# A nanobody against a Rokubacteria response regulatory domain

The target is a response regulatory domain-containing protein from Candidatus Rokubacteria bacterium.

Target sequence: MAAAAETLPNLRGISTLLIEDNVDFRDAMETILQLCGARTIPVSSISEARASLETGPPDIIVSDLVLPDGTGADFMDWLRDLPSQKGGAVAVVAVTAFPHYFPAVKTRGFAAYLVKPVDLSDLCWTVASILGRGSRATSAPAP

Starting nanobody, numbered sequentially along the chain: DVQLQASGGGSVQAGGSLRLSCVASQNLSSKSLRGWYRQVPGSQRERVALIYGGLRKTAGSVEGRFTISRDNAKNSIYLQMNNLKPEDSAVYYCRAFSNEIYWGQGTQVTVSS

The predicted pose of the binder on its target:
């Protein structure tokens, strides 16, 4: 029964803002989220992410912690100052190649924390778990 | 490190078929995201078809004409290209995302009217 181990969650109706400056990694993450049924808005910088939020908040944000115009922690600080209806309470999944650059105190406000290279199914199940769309048993990273 | 070798390109008249192959130097997990992209000079590289586990997605512009498949015993993915059109002319690249991102060399496809 390979279906349970290889199954992706159903994320239809979910919008995701994806913040990643690497073209290939952004493409891969966008693709796997789309295969799960999510609508994904890919951006390459914090400034683009801020502009996207002005048009409406997503259901969840997936963000690299190292970006060309700041860090995911900088973006988180800005985000949390917004009113809830403008996205101030939207869950953020952190993704990084450099986990030791971001001490545990900086990641405390993130809903989940994934280390590159990301298992693409783990990304989708992390998003699903946070949004109440199902979970895999026991694999969720600790906040 | 994984190396990808794309092959199978060539020249064909419109309406014809080609099959592209992409061989990986080592067996990649079924959890790898593999696919085909194409590029014409001066344009951005475009997604053509992707496969992850048992899931496939093709670009709308080639839907119904192109089919991605894989053969795990040969460490390979394929792109079956039917009813080719002049606008399908491009360099085709394969890609694998496993632990890292790997790109193959391009293989030229030229479709004449």
């Amino acid at each position: 029964m390979a279906a349970a181990a290889e199954t992706l969650p159903n994320l239809r109706g979910i919008s995701t803002l994806l913040i990643e400056d690497n073209v290939d990694f952004r493409d891969a993450m966008e693709t796997i989220l789309q295969l799960c049924g999510a609508r994904t808005i890919p951006v390459s910088s914090i400034s683009e992410a801020r502009a996207s939020l002005e048009t409406g908040p997503p259901d969840i944000i997936v963000s690299d912690l190292v970006l060309p115009d700041g860090t995911g922690a900088d973006f988180m600080d800005w985000l949390r100052d917004l009113p809830s209806q403008k996205g101030g309470a939207v869950a953020v999944v952190a993704v990084t190649a450099f986990p030791h650059y971001f001490p545990a105190v900086k990641t405390r406000g993130f809903a989940a924390y994934l280390v590159k290279p990301v298992d693409l199914s783990d990304l989708c199940w992390t998003v699903a778990s946070i949004l109440g769309r199902g979970s895999r048993a026991t694999s969720a990273p600790a906040p | 490190d994984v190396q990808l070798q794309a092959s199978g390109g060539g020249s064909v008249q419109a309406g014809g078929s080609l099959r592209l192959s992409c061989v990986a130097s080592q067996n990649l997990s079924s959890k790898s995201l593999r696919g085909w992209y194409r590029q014409v000079p001066g344009s951005q590289r475009e997604r053509v078809a992707l496969i992850y586990g048992g899931l496939r997605k093709t670009a709308g512009s080639v839907e119904g004409r192109f089919t991605i498949s894989r053969d795990n015993a040969k460490n390979s993915i394929y792109l079956q290209m039917n009813n080719l059109k002049p606008e399908d002319s491009a360099v085709y690249y394969c890609r694998a995302f496993s632990n890292e991102i790997y790109w193959g060399q391009g293989t030229q496809v030229t479709v004449s009217s």

All structures here are computed, and the effect of each change is inferred from a model's assessment of the predicted interface rather than measured.

## CDR2 and CDR3 against the target helices

The first variant changes Y to R at position 52 in CDR2 and F to E at position 97 in CDR3. It is predicted to destabilize the complex greatly. In the starting binder, Y52 rests against the target's L8 and I32, and F97 against its F25, A28 and L120. The variant has no reliable pose, so its contacts are unknown. Placing charges on these nonpolar patches is a plausible cause, although either change could be responsible.

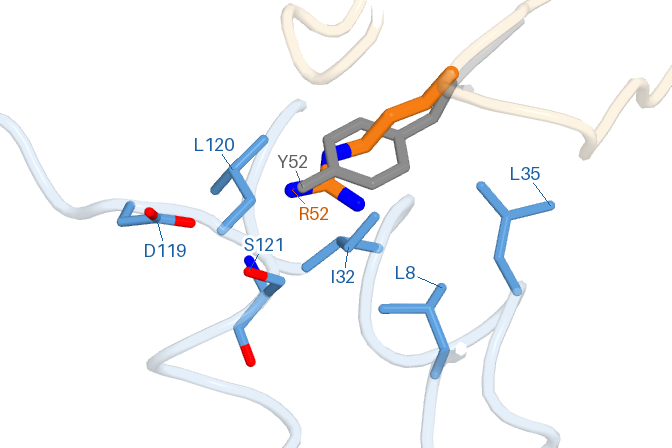
Y to R at position 52, overlaid on the earlier pose near target L8, I32 and L120, with the old side chain gray, the new one orange and target residues blue. Dashes in these pictures mark polar contacts in a single prediction; the description keeps to bonds found in a majority of the models.

With L to N at position 55 in CDR2 and I to W at position 101 in CDR3, the modelled interaction gets stronger. N55 keeps the leucine's contact with target L8 and adds a hydrogen bond to the backbone of E6. Where I101 touched target D24 and F25, the larger W101 lies along D24, D27, A28 and T31 and hydrogen-bonds with D24, including its backbone. Binder Y37 and R47 give up their bonds to target D27, while R47 gains one to Q34 and Y52 reaches L120 and S121. Both changes add hydrogen bonding and may share the credit. This variant becomes the current lead.

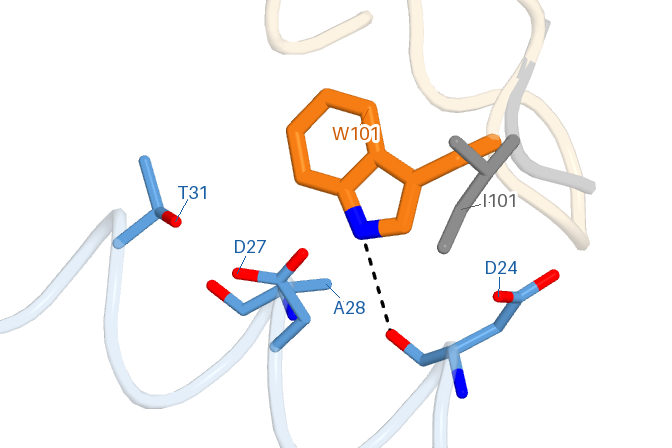
I to W at position 101 beside target D24, D27, A28 and T31, with the old binder overlaid on the new pose.

The next variant combines L to R at position 50 and N to L at position 55, both in CDR2, with R to K at position 95 in CDR3. It ranks far worse than the current lead. In the lead, L50 sits on target T31 and L35, N55 bonds to the E6 backbone, and R95 forms a salt bridge with D27. The model cannot place the variant with confidence. Leucine at 55 was tolerated in the starting design, so suspicion falls more on the new charge at 50 or the shorter reach of lysine at 95.

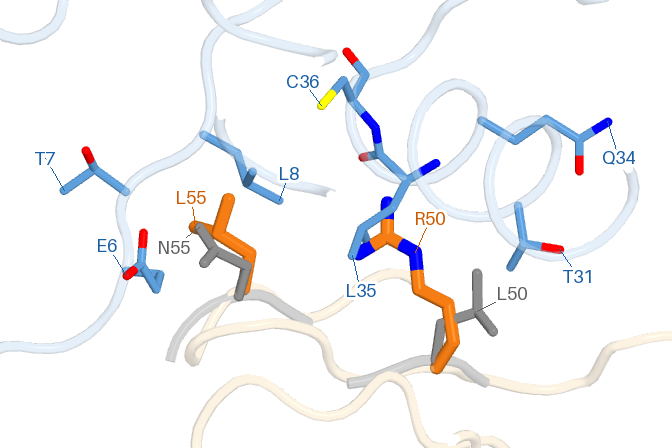
N to L at position 55 and L to R at position 50, superimposed on the earlier pose near target E6, L8, T31 and L35.

Two CDR3 changes follow, F to Y at position 97 and E to R at position 100, and the modelled interface improves. Y97 retains the phenylalanine's contacts with target D24 and A28 and also reaches L120. Binder E100 held a negative charge close to target D24, whereas R100 lies against it without that repulsion. No salt bridge appears, so relief of the charge conflict and fuller packing are the likely benefits. Both changes are carried forward.

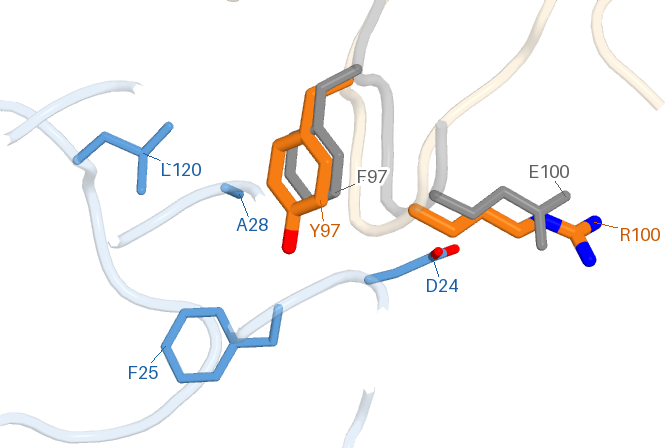
F to Y at position 97 and E to R at position 100, with target D24, F25, A28 and L120.

## CDR2 and the target's N-terminal loop

Changing G to D at position 54 and N to V at position 55 leaves the ranking about the same. The glycine only grazed target E6, and the aspartate likewise grazes A5 and E6. Binder V55 loses the hydrogen bond to the E6 backbone but touches L35 as well as L8, so nonpolar contact may compensate. The current lead is retained.

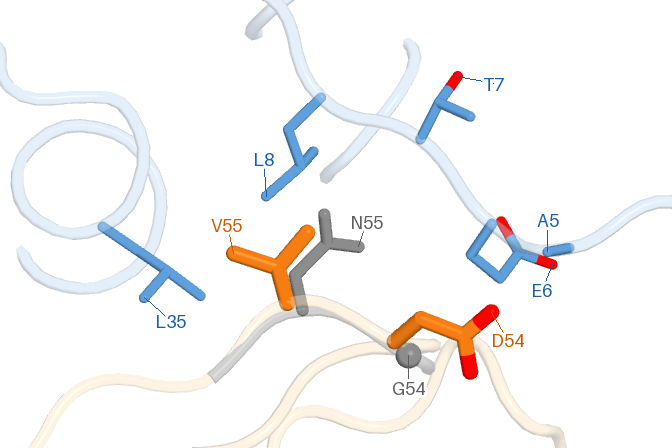
N to V at position 55 and G to D at position 54, near target A5, E6, L8 and L35.

A variant with G to S at position 54 and R to F at position 56 also ranks level with the current lead. Before and after, these positions merely brush target E6 and L35, respectively. Binder K57 and R100 lose their contacts with target L35 and D24 at no evident cost. Positions 54 and 56 seem too peripheral to matter much, and neither change is kept.

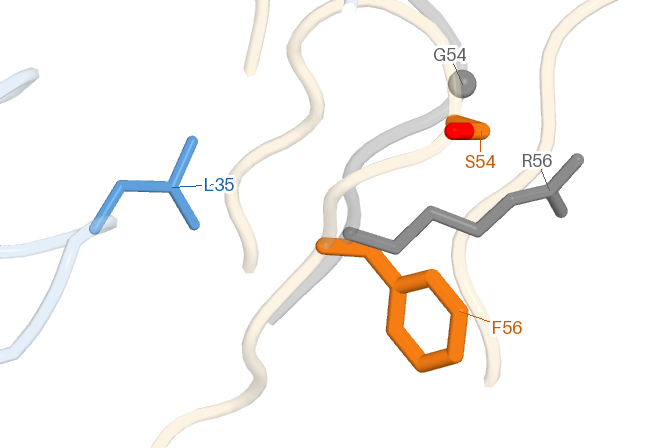
G to S at position 54 and R to F at position 56, shown with target L35.

## The helical face around target T31

When L to F at position 33 in CDR1 accompanies L to E at position 50, the modelled interaction gets much weaker. F33 keeps the leucine's contacts with target T31 and L120 and adds I32 and L35. Binder E50, however, scarcely reaches T31, on which L50 rested, and Y52 loses target L8. A carboxylate probably suits this largely nonpolar surface poorly, though the bulkier F33 may also disturb its neighbors.

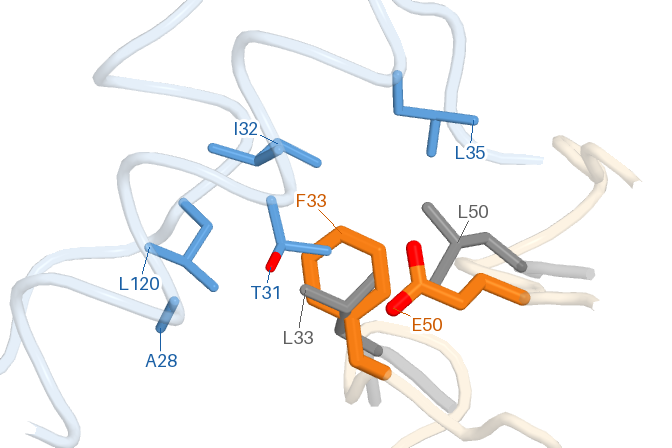
L to F at position 33 and L to E at position 50, with target T31, I32, L35 and L120.

Pairing L to F at position 50 with W to R at position 101 gives a variant far inferior by the score. F50 still meets target T31. R101 touches only D24, giving up the tryptophan's hydrogen bonds and its coverage of D27, A28 and T31. Binder Y37 and R47 regain their bonds to D27, but R47 loses Q34 and R100 loses D24. The missing ring is the likeliest explanation, since a flexible arginine cannot easily replace its broad surface.

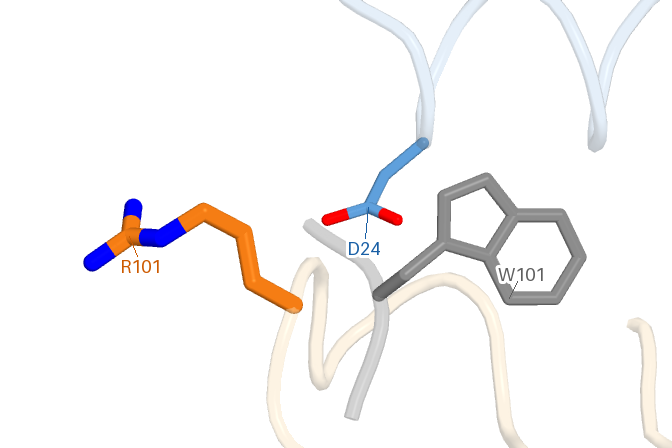
W to R at position 101 beside target D24, with the old binder superimposed on the new pose.

## The CDR2 flanks and the salt bridge at target D27

The next changes are S to I at position 30 in CDR1, and Y to F at position 52 and K to A at position 57 in CDR2. Together they are predicted to destabilize the complex severely. In the current lead, S30 has no lasting target contact, K57 lies on target L35, and Y52 contacts L8, I32, L120 and S121 while hydrogen-bonding to D119 and the S121 backbone. No dependable pose emerges for the variant. Losing the tyrosine hydroxyl or the lysine's packing could contribute, but neither is tested alone.

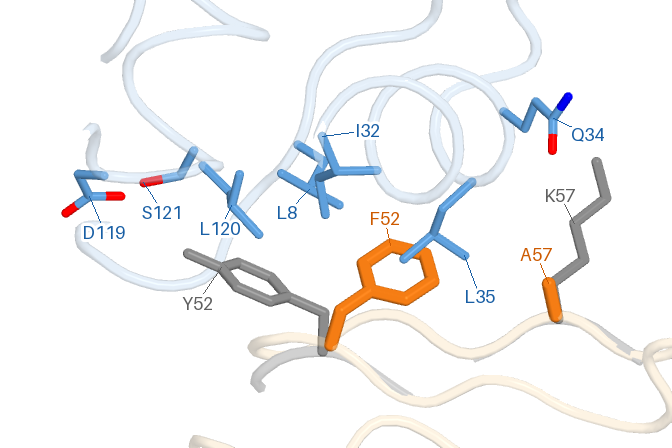
Y to F at position 52 and K to A at position 57, overlaid on the earlier pose near target I32, L35, D119 and S121.

With L to Y at position 50, K to R at position 57 and R to K at position 100, the modelled interface deteriorates. Y50 touches target L35 in addition to T31, R57 exchanges packing on L35 for a hydrogen bond to the Q34 backbone, and K100 all but leaves D24. These mixed gains and losses do not clearly explain the result.

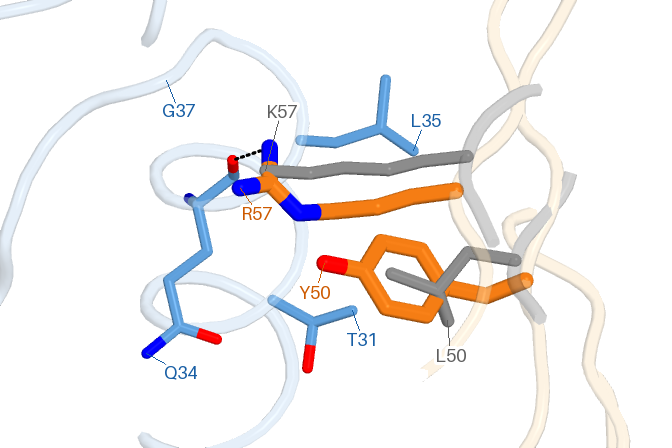
K to R at position 57 and L to Y at position 50, with target T31, Q34 and L35.

A variant carrying R to H at position 95 and Y to L at position 97 ranks far worse. In the current lead, R95 pairs with target D27 and Y97 covers D24, A28 and L120, while the variant's position is too uncertain to read. Histidine is shorter than arginine and mostly uncharged, and leucine lacks a flat ring, so both CDR3 contacts may suffer.

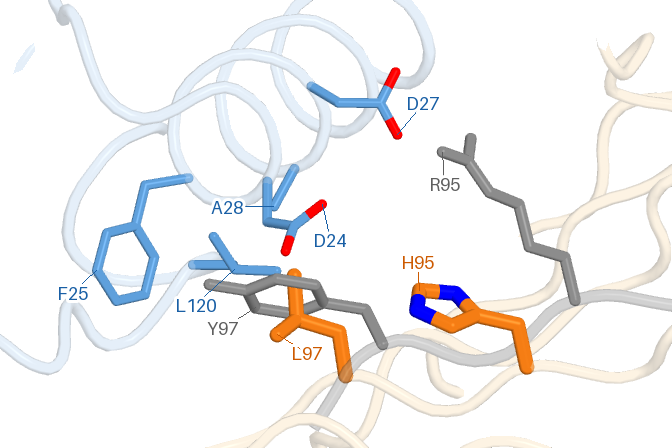
Y to L at position 97 and R to H at position 95, with target D24, D27, A28 and L120.

## The CDR2 turn near target E6

Changing G to E at position 53, N to Y at position 55 and K to T at position 57 makes the modelled interaction weaker. Unlike the glycine, E53 presses against target E6, bringing like charges together. Binder Y55 trades the hydrogen bond to the E6 backbone for one to the L8 backbone and contacts T7 and L8. T57 preserves the contact with target L35. Repulsion is one possible cost, but it cannot be separated from the other changes.

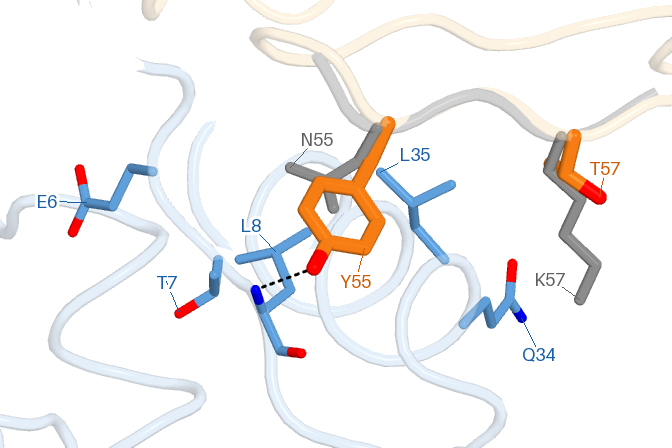
N to Y at position 55 and K to T at position 57, with target E6, T7, L8 and L35.

The following variant has R to W at position 34, Y to H at position 52 and again G to E at position 53. It is superior by the score. Neither residue at binder position 34 makes a persistent target contact. H52 keeps only target I32 from the tyrosine's many partners, and E53 again lies near E6. Elsewhere, binder N55 gains a hydrogen bond to the target's L8 backbone and R95 gains one to T31. The smaller histidine may let the binder settle differently, although the contacts only partly explain the gain. Evidently, neither a glutamate at 53 nor the loss of tyrosine at 52 rules out an improvement. All three changes enter the current lead.

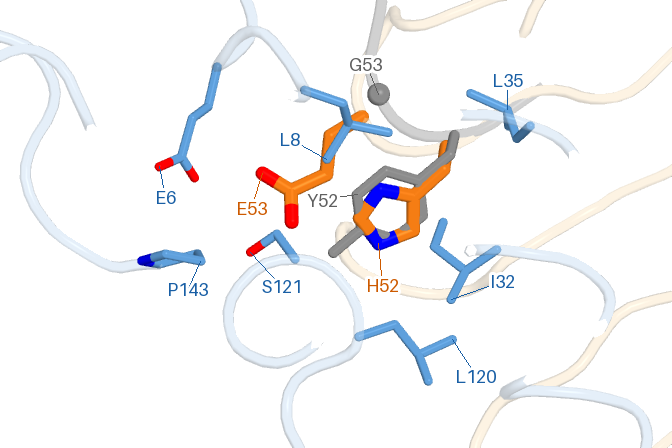
Y to H at position 52 and G to E at position 53, with target E6, L8, I32 and S121.

## CDR3 at target D24, and the CDR1 edge

With I to R at position 51 in CDR2 and W to Y at position 101, the design ranks worse. R51 loses the isoleucine's faint contact with target L35. Y101 still covers target D24, D27 and A28, with a hydrogen bond to each, but no longer reaches T31. Binder L33 and L50 lose target I32 and L35, and N55 loses its bond to the L8 backbone. The smaller ring may support the surrounding packing less well, though R51 could contribute.

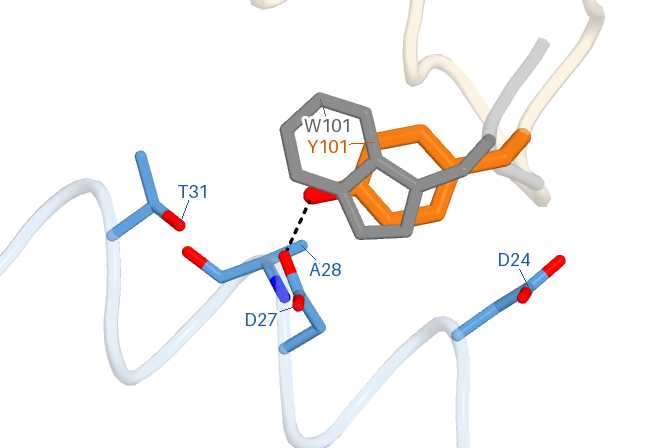
W to Y at position 101, with target D24, D27, A28 and T31.

Changing S to I at position 30, S to A at position 32 and E to L at position 53 has no appreciable effect on the ranking. The two CDR1 positions stay clear of the target. Binder L53 removes the like-charge pairing with target E6 but only skims A5, E6 and S121, which suggests that the repulsion costs little here. The current lead stands.

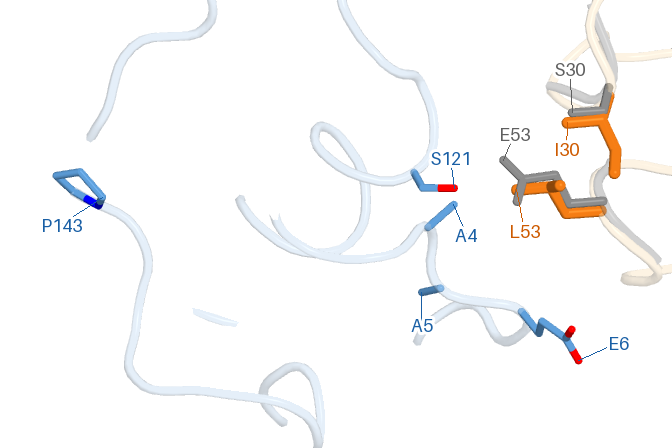
E to L at position 53 and S to I at position 30, with target A5, E6 and S121.

Another variant changes K to D at position 31 in CDR1, Y to L at position 97 and R to S at position 100. The modelled interface deteriorates sharply. In the current lead, K31 forms a salt bridge with target D119, Y97 covers D24, A28 and L120, and R100 lies against D24. The variant yields no trustworthy pose. An aspartate at 31 would probably repel D119, and the smaller CDR3 side chains would offer less packing.

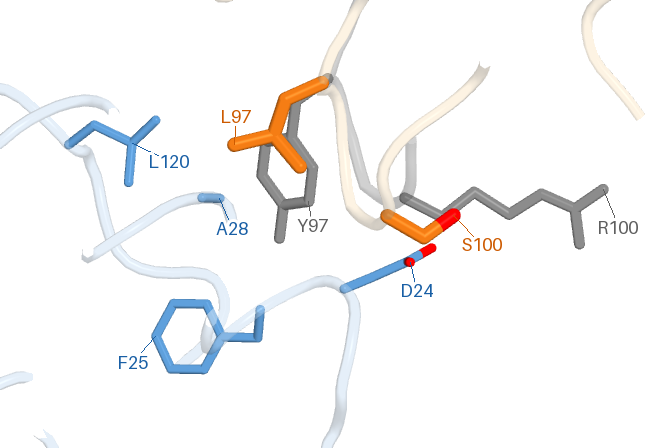
Y to L at position 97 and R to S at position 100, overlaid on the earlier pose near target D24, A28 and L120.

## The interface as a whole

The best design carries W34, H52, E53, N55, Y97, R100 and W101. It ranks far better than the starting nanobody, and its interface is predicted with confidence.

Final sequence: DVQLQASGGGSVQAGGSLRLSCVASQNLSSKSLWGWYRQVPGSQRERVALIHEGNRKTAGSVEGRFTISRDNAKNSIYLQMNNLKPEDSAVYYCRAYSNRWYWGQGTQVTVSS

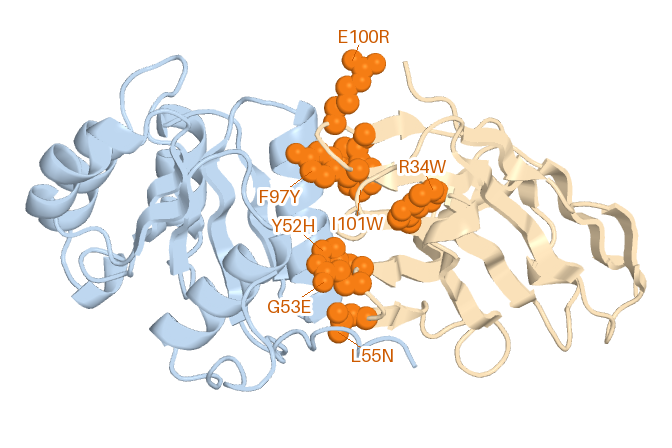
The whole final complex, with the target pale blue, the binder pale orange and side chains that differ from the start as orange spheres.

The predictions favor aromatic CDR3 side chains on the target's helical face: tryptophan at binder position 101, spanning target D24 to T31, and tyrosine at 97, reaching A28 and L120. They favor positive residues near the target's aspartates, with binder K31 at D119, R95 at D27 and R100 beside D24. Leucines at binder positions 33 and 50 suit the patch formed by target T31, I32, L35 and L120. In CDR2, H52 rests on target I32, N55 bonds to the backbone of E6 and L8, and K57 lies on L35 while bonding to the Q34 backbone. Binder positions 30, 32, 53, 54 and 56 appear more permissive.

Because every variant combines changes, the warnings apply to single positions only by inference. The predictions argue against charged or aromatic replacements for binder L50, a nonaromatic residue at 97, smaller residues at 95 or 101, and acidic side chains facing target D24 or D119.